The target is a thioesterase superfamily protein, with this sequence: MFSKHYDVEDSHIDFQGVVDGLYYPFYMEWTRHAFMREALGIDIEEEFKQGKVYMVLEYSLRFRKSLQKGDRLEVTCQVEKNEKRNRVNFVQQIKVDGITYAEATFVATCLINGRPSMPEAVTNTLAL

Our starting minibinder has this sequence: SELERAYDSYVDRARRANLNDSEMYRFAMSFIEVARSLADDDEEDRFARVVIAFVDEALRILQ

Backbone model:
Amino acid sequence: MFSKHYDVEDSHIDFQGVVDGLYYPFYMEWTRHAFMREALGIDIEEEFKQGKVYMVLEYSLRFRKSLQKGDRLEVTCQVEKNEKRNRVNFVQQIKVDGITYAEATFVATCLINGRPSMPEAVTNTLAL
Amino acid sequence: SELERAYDSYVDRARRANLNDSEMYRFAMSFIEVARSLADDDEEDRFARVVIAFVDEALRILQ
């Protein structure tokens, strides 16, 4: 399973001494963009220059355990089929020592000429 | 219309902000999200045209 590791930075900590819940989607986004580059061969900024706009339409995030200063995060990313052919689901978890602290599903599409689509570079991984 | 005003506002902001490639991509995503919320479900062609227009302008600004 694709994953990236992060150390919690002090700037991510809120006034209560835990990772601000707003950073969880950032850790996931960084990992998802790396997954697209490294596993799918897609650089979303270069694709934008070609008129292709990858974007998240919606996401759900469940907090299970608070991330703390000093935690070393493992953030996972996998892609799964969405019921609509022009969408995919990115399924992601944040883990510390193999324990899931948060999980999310990001529903994504690619706008090509302003219309929702999903390039073969993404859908080919779903054929397996 | 509200969609046309949003387009004009975002283009003006993009021209003034001196955005780099990464920032412009995120800014374009922000506009597209607003445009989606302002276009009715039966306005798919109008939405597509606005997105094309904005992406073309954003790429022109980056040049």

Every structure and every effect on binding here is predicted by computer, not measured.

We begin in the binder's second helix, mutating alanine 28 to phenylalanine. The starting design has no reliable placement on the target, so the alanine has no contacts we can name. If we apply this mutation, binding is predicted to go down. The mutant cannot be placed reliably either, which leaves the reason open, and we keep the starting sequence as the working design.

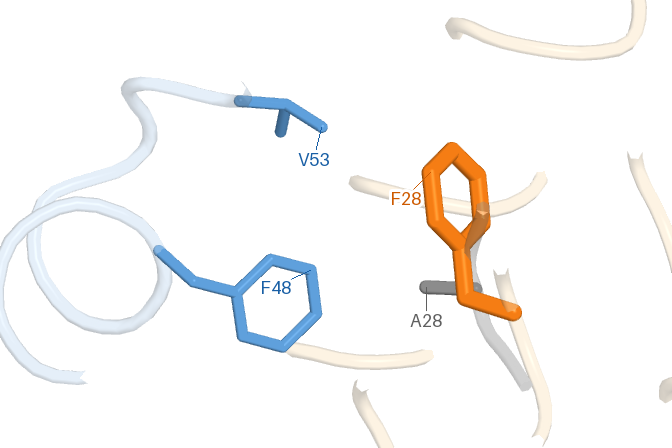
Alanine 28 to phenylalanine, with the old side chain gray, the new one orange, and target Phe48 and Val53 blue. Each close-up shows one of several predicted models, with close polar atoms joined by dashes; a bond that most other predictions lack is treated as absent in the text.

In the same helix, we mutate serine 22 to asparagine, again with no contacts to go on. This leaves us an about equally good binder in the prediction. Its position on the target remains uncertain, and we keep the serine.

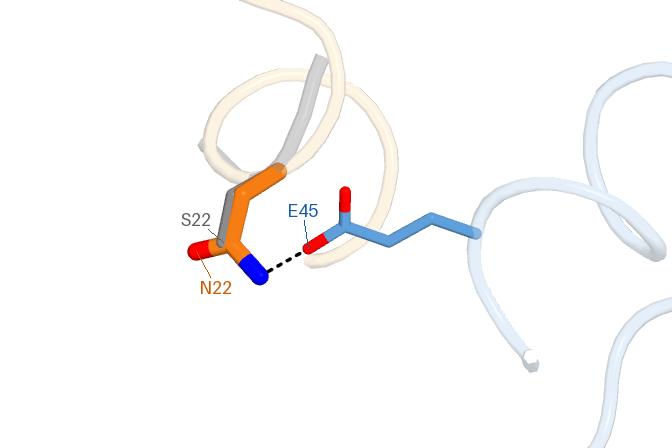
Serine 22 to asparagine, with target Glu45.

Further along that helix is Glu33, whose partners are just as uncertain. Glutamate 33 to tyrosine: a better predicted binder. We now have a credible complex, in which the tyrosine rests against the target's Met55 and Val56 and hydrogen bonds to the Val56 backbone. The gain could come from those contacts, or from removing a negative charge beside a hydrophobic strand. Tyr33 joins the working design.

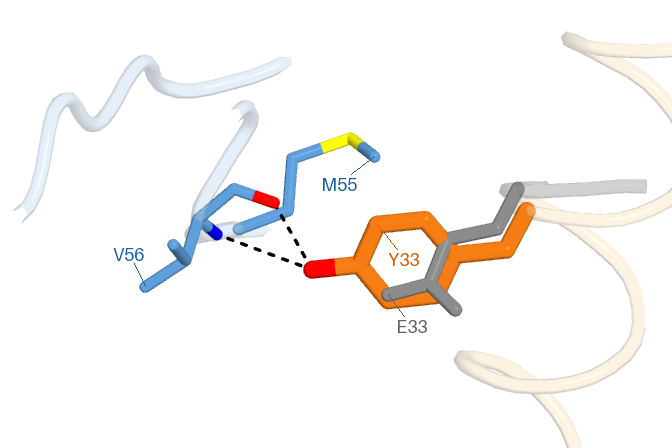
Glutamate 33 to tyrosine, with target Met55 and Val56.

In the binder's third helix, Ala48 sits against the target's Gly114 and Arg115. We mutate alanine 48 to histidine, and predicted affinity falls. The histidine keeps both neighbors and adds a hydrogen bond to the Gly114 backbone. Elsewhere, binder Met24 and Ile32 gain contacts, while binder Tyr25, Met29 and Phe47 lose some. Perhaps the larger side chain shifts how the helices sit. We keep the alanine.

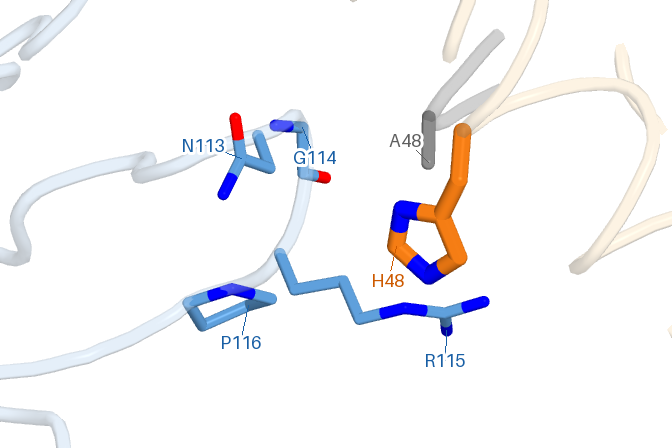
Alanine 48 to histidine, with target Asn113, Gly114, Arg115 and Pro116.

Back in the second helix, we mutate methionine 29 to lysine. The methionine lies against the target's Val53 and Met55. All told, this mutant is predicted to bind far more strongly. The lysine retains only Met55, while binder Met24 gains target Phe48, binder Ile32 gains target Leu111, and binder Tyr25 loses target Glu45. Lysine may suit this spot because its carbon stem can pack while its charged tip stays in water, letting the helix settle differently. We carry Lys29 forward.

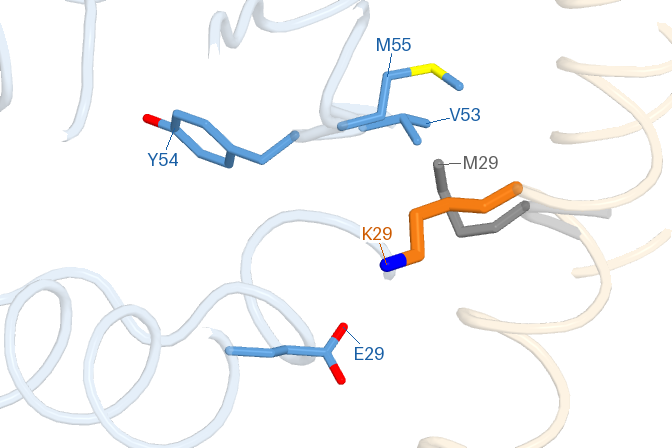
Methionine 29 to lysine, with target Glu29, Val53, Tyr54 and Met55.

One turn away, the binder's Tyr25 touches the target's Ile44 and Phe48 and hydrogen bonds to the backbone of its Tyr54. If we mutate tyrosine 25 to tryptophan, binding is expected to go down. Tryptophan keeps both hydrophobic partners and reaches target His33, but the hydrogen bond disappears. A bigger ring apparently cannot make up for the hydroxyl, so the tyrosine stays.

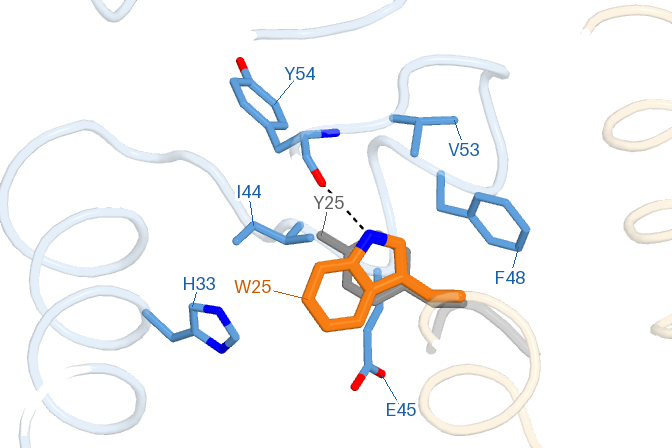
Tyrosine 25 to tryptophan, with target residues including His33, Ile44, Phe48 and Tyr54.

We return to the binder alanine facing the target's Gly114 and Arg115. Mutating alanine 48 to asparagine leaves a much weaker binder in the prediction. The asparagine touches only Arg115, and binder Phe47 loses target Leu111. Together with the histidine result, this suggests that the close approach to the target's backbone leaves little room for a larger, polar group. Alanine stays.

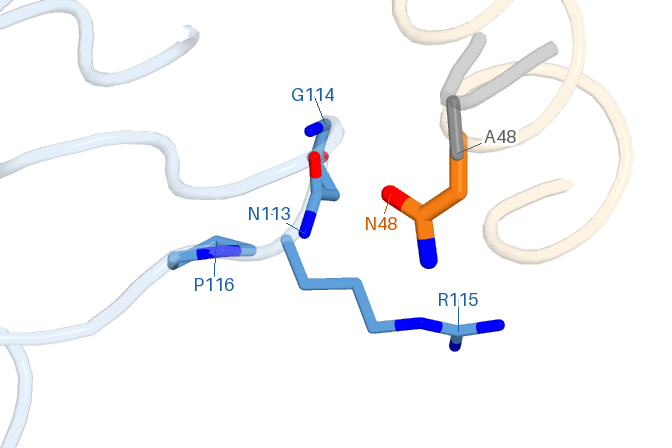
Alanine 48 to asparagine, with target Asn113, Gly114, Arg115 and Pro116.

A turn along the third helix, the binder's Ile52 leans on Asn113 in a target loop. Isoleucine 52 to lysine: a better binder, as modelled. The lysine touches the same residue, so the contacts alone don't explain the gain. A flexible side chain with a charged end plausibly suits this polar loop better than a purely hydrophobic one. Lys52 enters the working design.

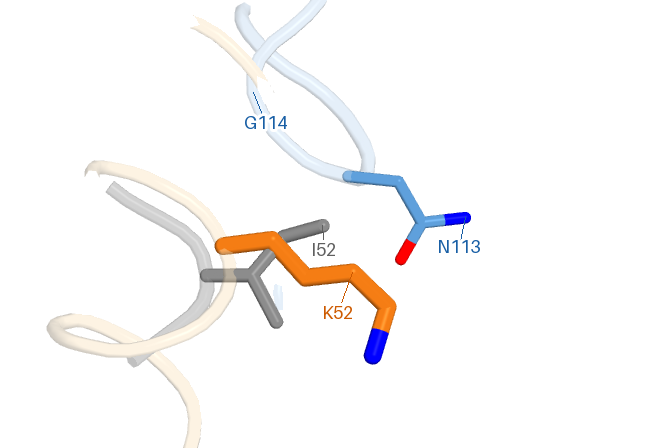
Isoleucine 52 to lysine, with target Asn113 and Gly114.

Another turn on, the binder's Val55 just grazes the target's Phe48, Gly51 and Val53. We mutate valine 55 to glutamate, and computed affinity falls sharply. The glutamate still brushes Gly51 and Val53, and binder Lys29 picks up target Val53. The likely cost is a negative charge in nonpolar surroundings, partly shielded from water and without a partner. We keep the valine.

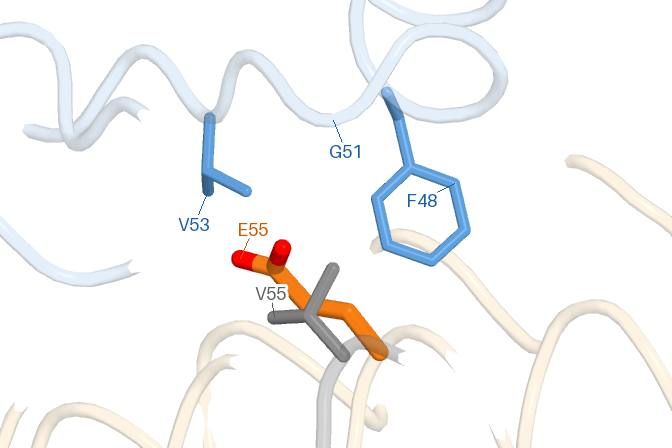
Valine 55 to glutamate, with target Phe48, Gly51 and Val53.

Now we mutate tyrosine 33 to phenylalanine. In the working design, this tyrosine touches target Met55 and hydrogen bonds to the backbone of target Val56. Overall, the mutant is predicted to bind about as before. The ring still meets Met55 but the hydrogen bond is gone, suggesting that this bond contributes little. We retain Tyr33.

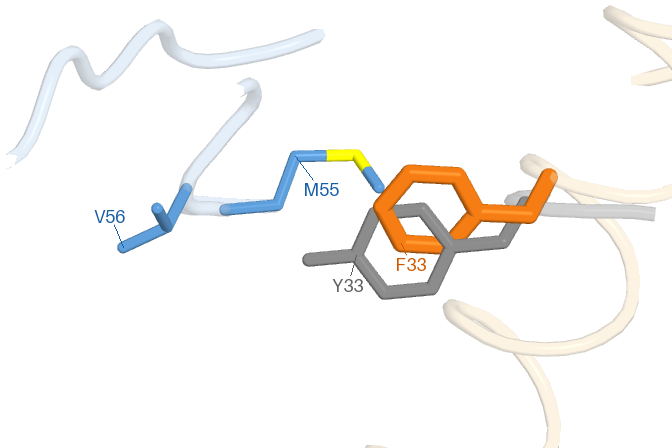
Tyrosine 33 to phenylalanine, with target Met55 and Val56.

What about the ring itself, lying on target Met55? If we mutate tyrosine 33 to serine, predicted binding stays roughly flat. Serine makes no lasting contact with the target. Since tyrosine, phenylalanine and serine fare alike, the earlier gain probably owes more to losing glutamate than to anything tyrosine adds. The working design is unchanged.

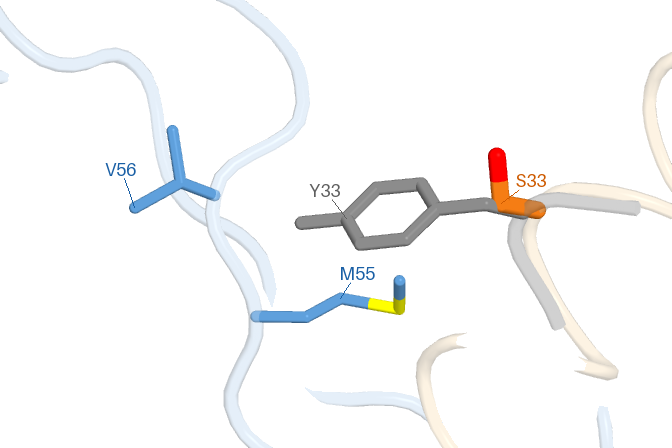
Tyrosine 33 to serine, with target Met55 and Val56.

The binder's Asp56, in the third helix, has no consistent partner on the target. Mutating aspartate 56 to glutamate leaves a comparable predicted binder. The longer side chain carries the same charge and finds no partner either, which probably explains why it matters so little. We keep the aspartate.

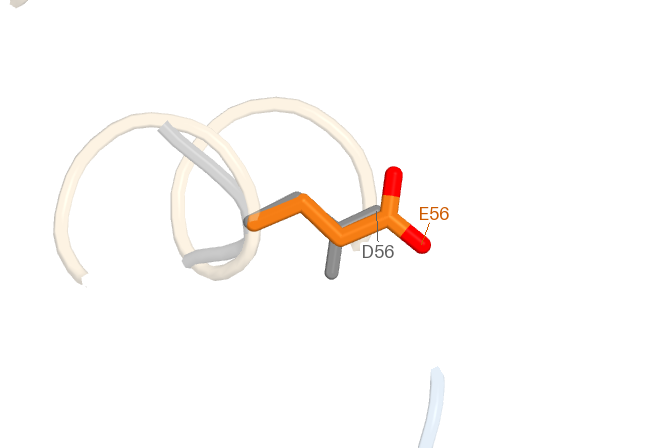
Aspartate 56 to glutamate, with no target residue near enough to show.

Near the end of that helix, the binder's Leu59 nestles against Phe48 and Lys49 on a target helix. Leucine 59 to proline: a worse predicted binder. Proline keeps Lys49 but loses Phe48, although binder Tyr25 gains target Glu45 and binder Val55 closes on target Gly51 and Val53. Both the lost hydrophobic contact and proline's tendency to disrupt helices could contribute. Leucine stays.

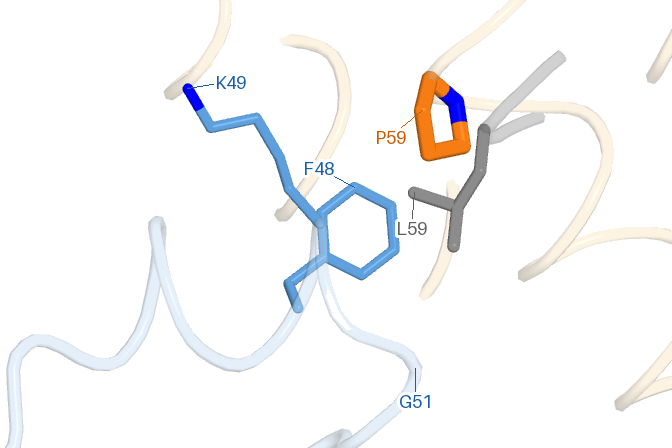
Leucine 59 to proline, with target Phe48, Lys49 and Gly51.

In the second helix, the binder's Lys29 rests on target Met55. We mutate lysine 29 to tryptophan, and modelled affinity falls. Tryptophan forms a hydrogen bond to the backbone of target Tyr54 but gives up Met55. Its rigid ring may fit this strand less well than a slender, flexible chain does, so we keep the lysine.

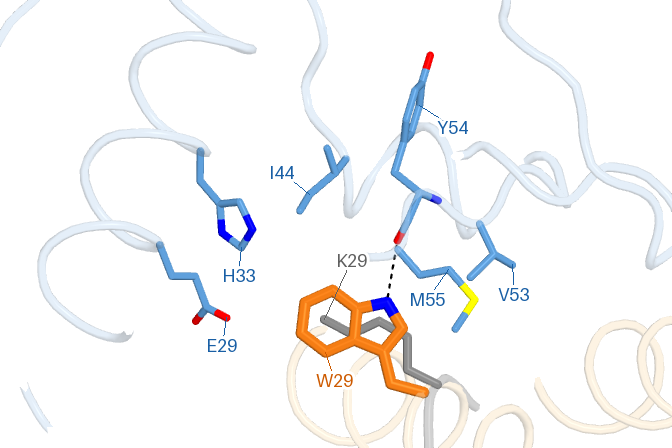
Lysine 29 to tryptophan, with target residues including Val53, Tyr54 and Met55.

Next we mutate phenylalanine 47 to methionine, replacing a third-helix ring that touches target Leu111. All told, the mutant is expected to bind much the same. Methionine has no stable contact, and binder Arg36 now lies near target Arg87, another positive charge. The ring's contact seems dispensable, though with nothing gained we retain it.

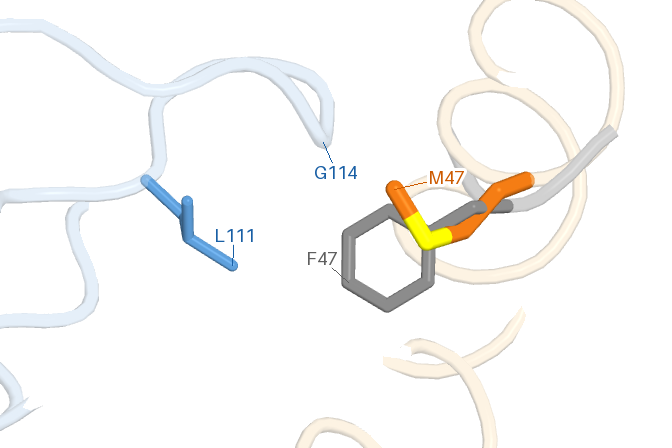
Phenylalanine 47 to methionine, with target Leu111 and Gly114.

We come back to the binder's Lys52, against target Asn113. If we mutate lysine 52 to leucine, binding is predicted to drop steeply. Leucine still touches Asn113, so the explanation may lie in its chemistry. Like isoleucine, it presents only hydrocarbon to a polar loop. Lysine stays.

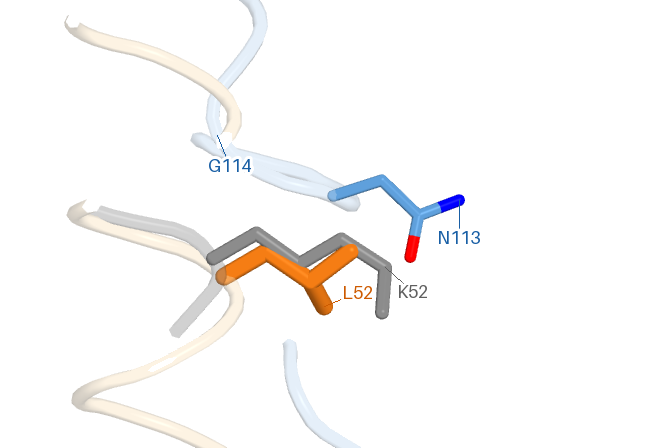
Lysine 52 to leucine, with target Asn113 and Gly114.

Early in the third helix, the binder's Glu44 makes only glancing contact with target Arg115. Mutating glutamate 44 to histidine leaves the binder about as good in the prediction. Histidine's contact is just as faint, suggesting that the charge at this peripheral position matters little. We keep the glutamate.

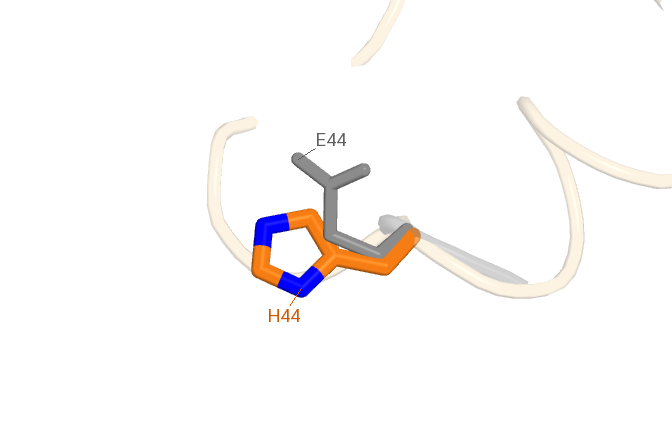
Glutamate 44 to histidine, with no target residue close enough to draw.

On the same helix, the binder's Ala58 only skims target Phe48. Alanine 58 to threonine: essentially no change in predicted binding. Threonine also skims that ring, while binder Val55 settles against target Val53. There seems to be room for a slightly larger residue but no benefit, so alanine stays.

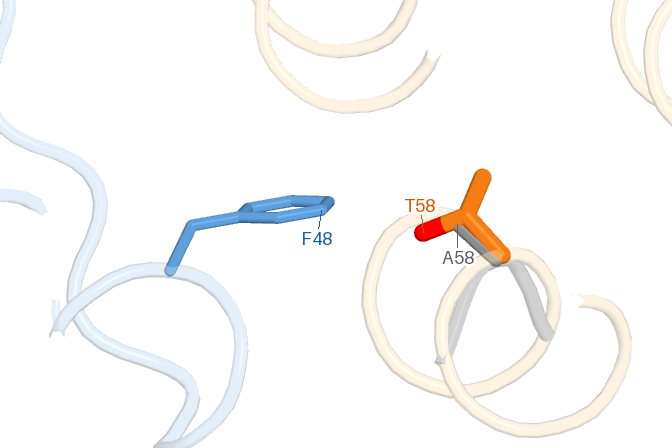
Alanine 58 to threonine, with target Phe48.

Consider again the binder lysine that lies along target Asn113. We mutate lysine 52 to threonine, and predicted affinity falls. Threonine hydrogen bonds to the Asn113 backbone but no longer packs against that residue. Polarity alone appears insufficient, and lysine's reach, its charge or both may be what counts. We keep Lys52.

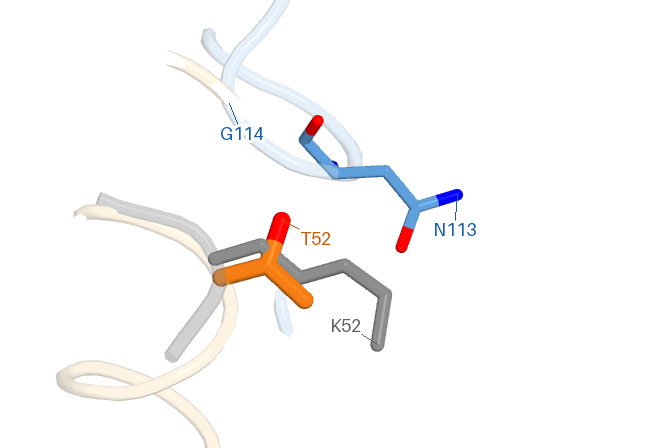
Lysine 52 to threonine, with target Asn113 and Gly114.

The best design of the series therefore carries three mutations: methionine 29 to lysine, glutamate 33 to tyrosine and isoleucine 52 to lysine. It is predicted to bind far better than the start, with a confidently modelled interface.

Here is its sequence: SELERAYDSYVDRARRANLNDSEMYRFAKSFIYVARSLADDDEEDRFARVVKAFVDEALRILQ

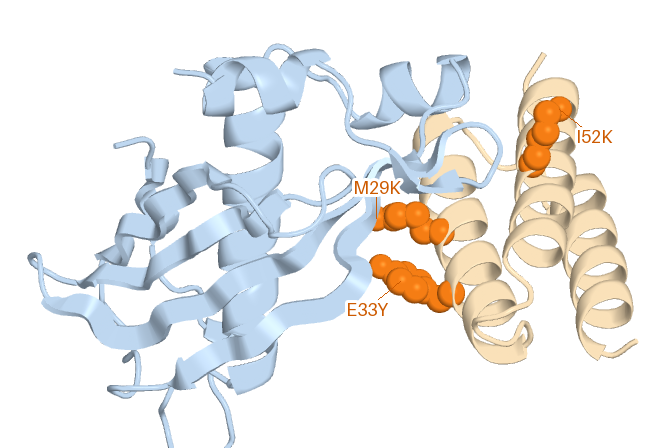
The whole final complex, with the target pale blue, the binder pale orange and the mutated side chains as orange spheres.

So what does this target want? The predictions favor two binder helices covering a hydrophobic surface. The binder's Met24, Tyr25, Ala28 and Leu59 gather around target Phe48, while its Ile32 spans target Val53, Met55 and Leu111. Polar contacts complete the interface, with salt bridges from binder Asp21 to target Lys49 and from binder Asp45 to target Arg115, and a hydrogen bond from binder Ser22 to target Glu45. Many of these contacts are seen in the model without being tested individually.

Among the binder residues we compare, the predictions favor tyrosine at 25, for its ring and backbone hydrogen bond, long and flexible lysines at 29 and 52, a small alanine at 48, and nonpolar side chains at 55 and 59. Position 33 accepts tyrosine, phenylalanine or serine, and positions 44, 47, 56 and 58 each tolerate the alternative tried.

The predictions argue against glutamate at 33 or 55, bulky replacements at 25, 28 or 29, larger polar residues at 48, hydrophobic or short residues at 52, and proline at 59. Nor is a new hydrogen bond enough in itself: mutants at 29, 48 and 52 each gain one to the target's backbone, and each is predicted to bind more weakly.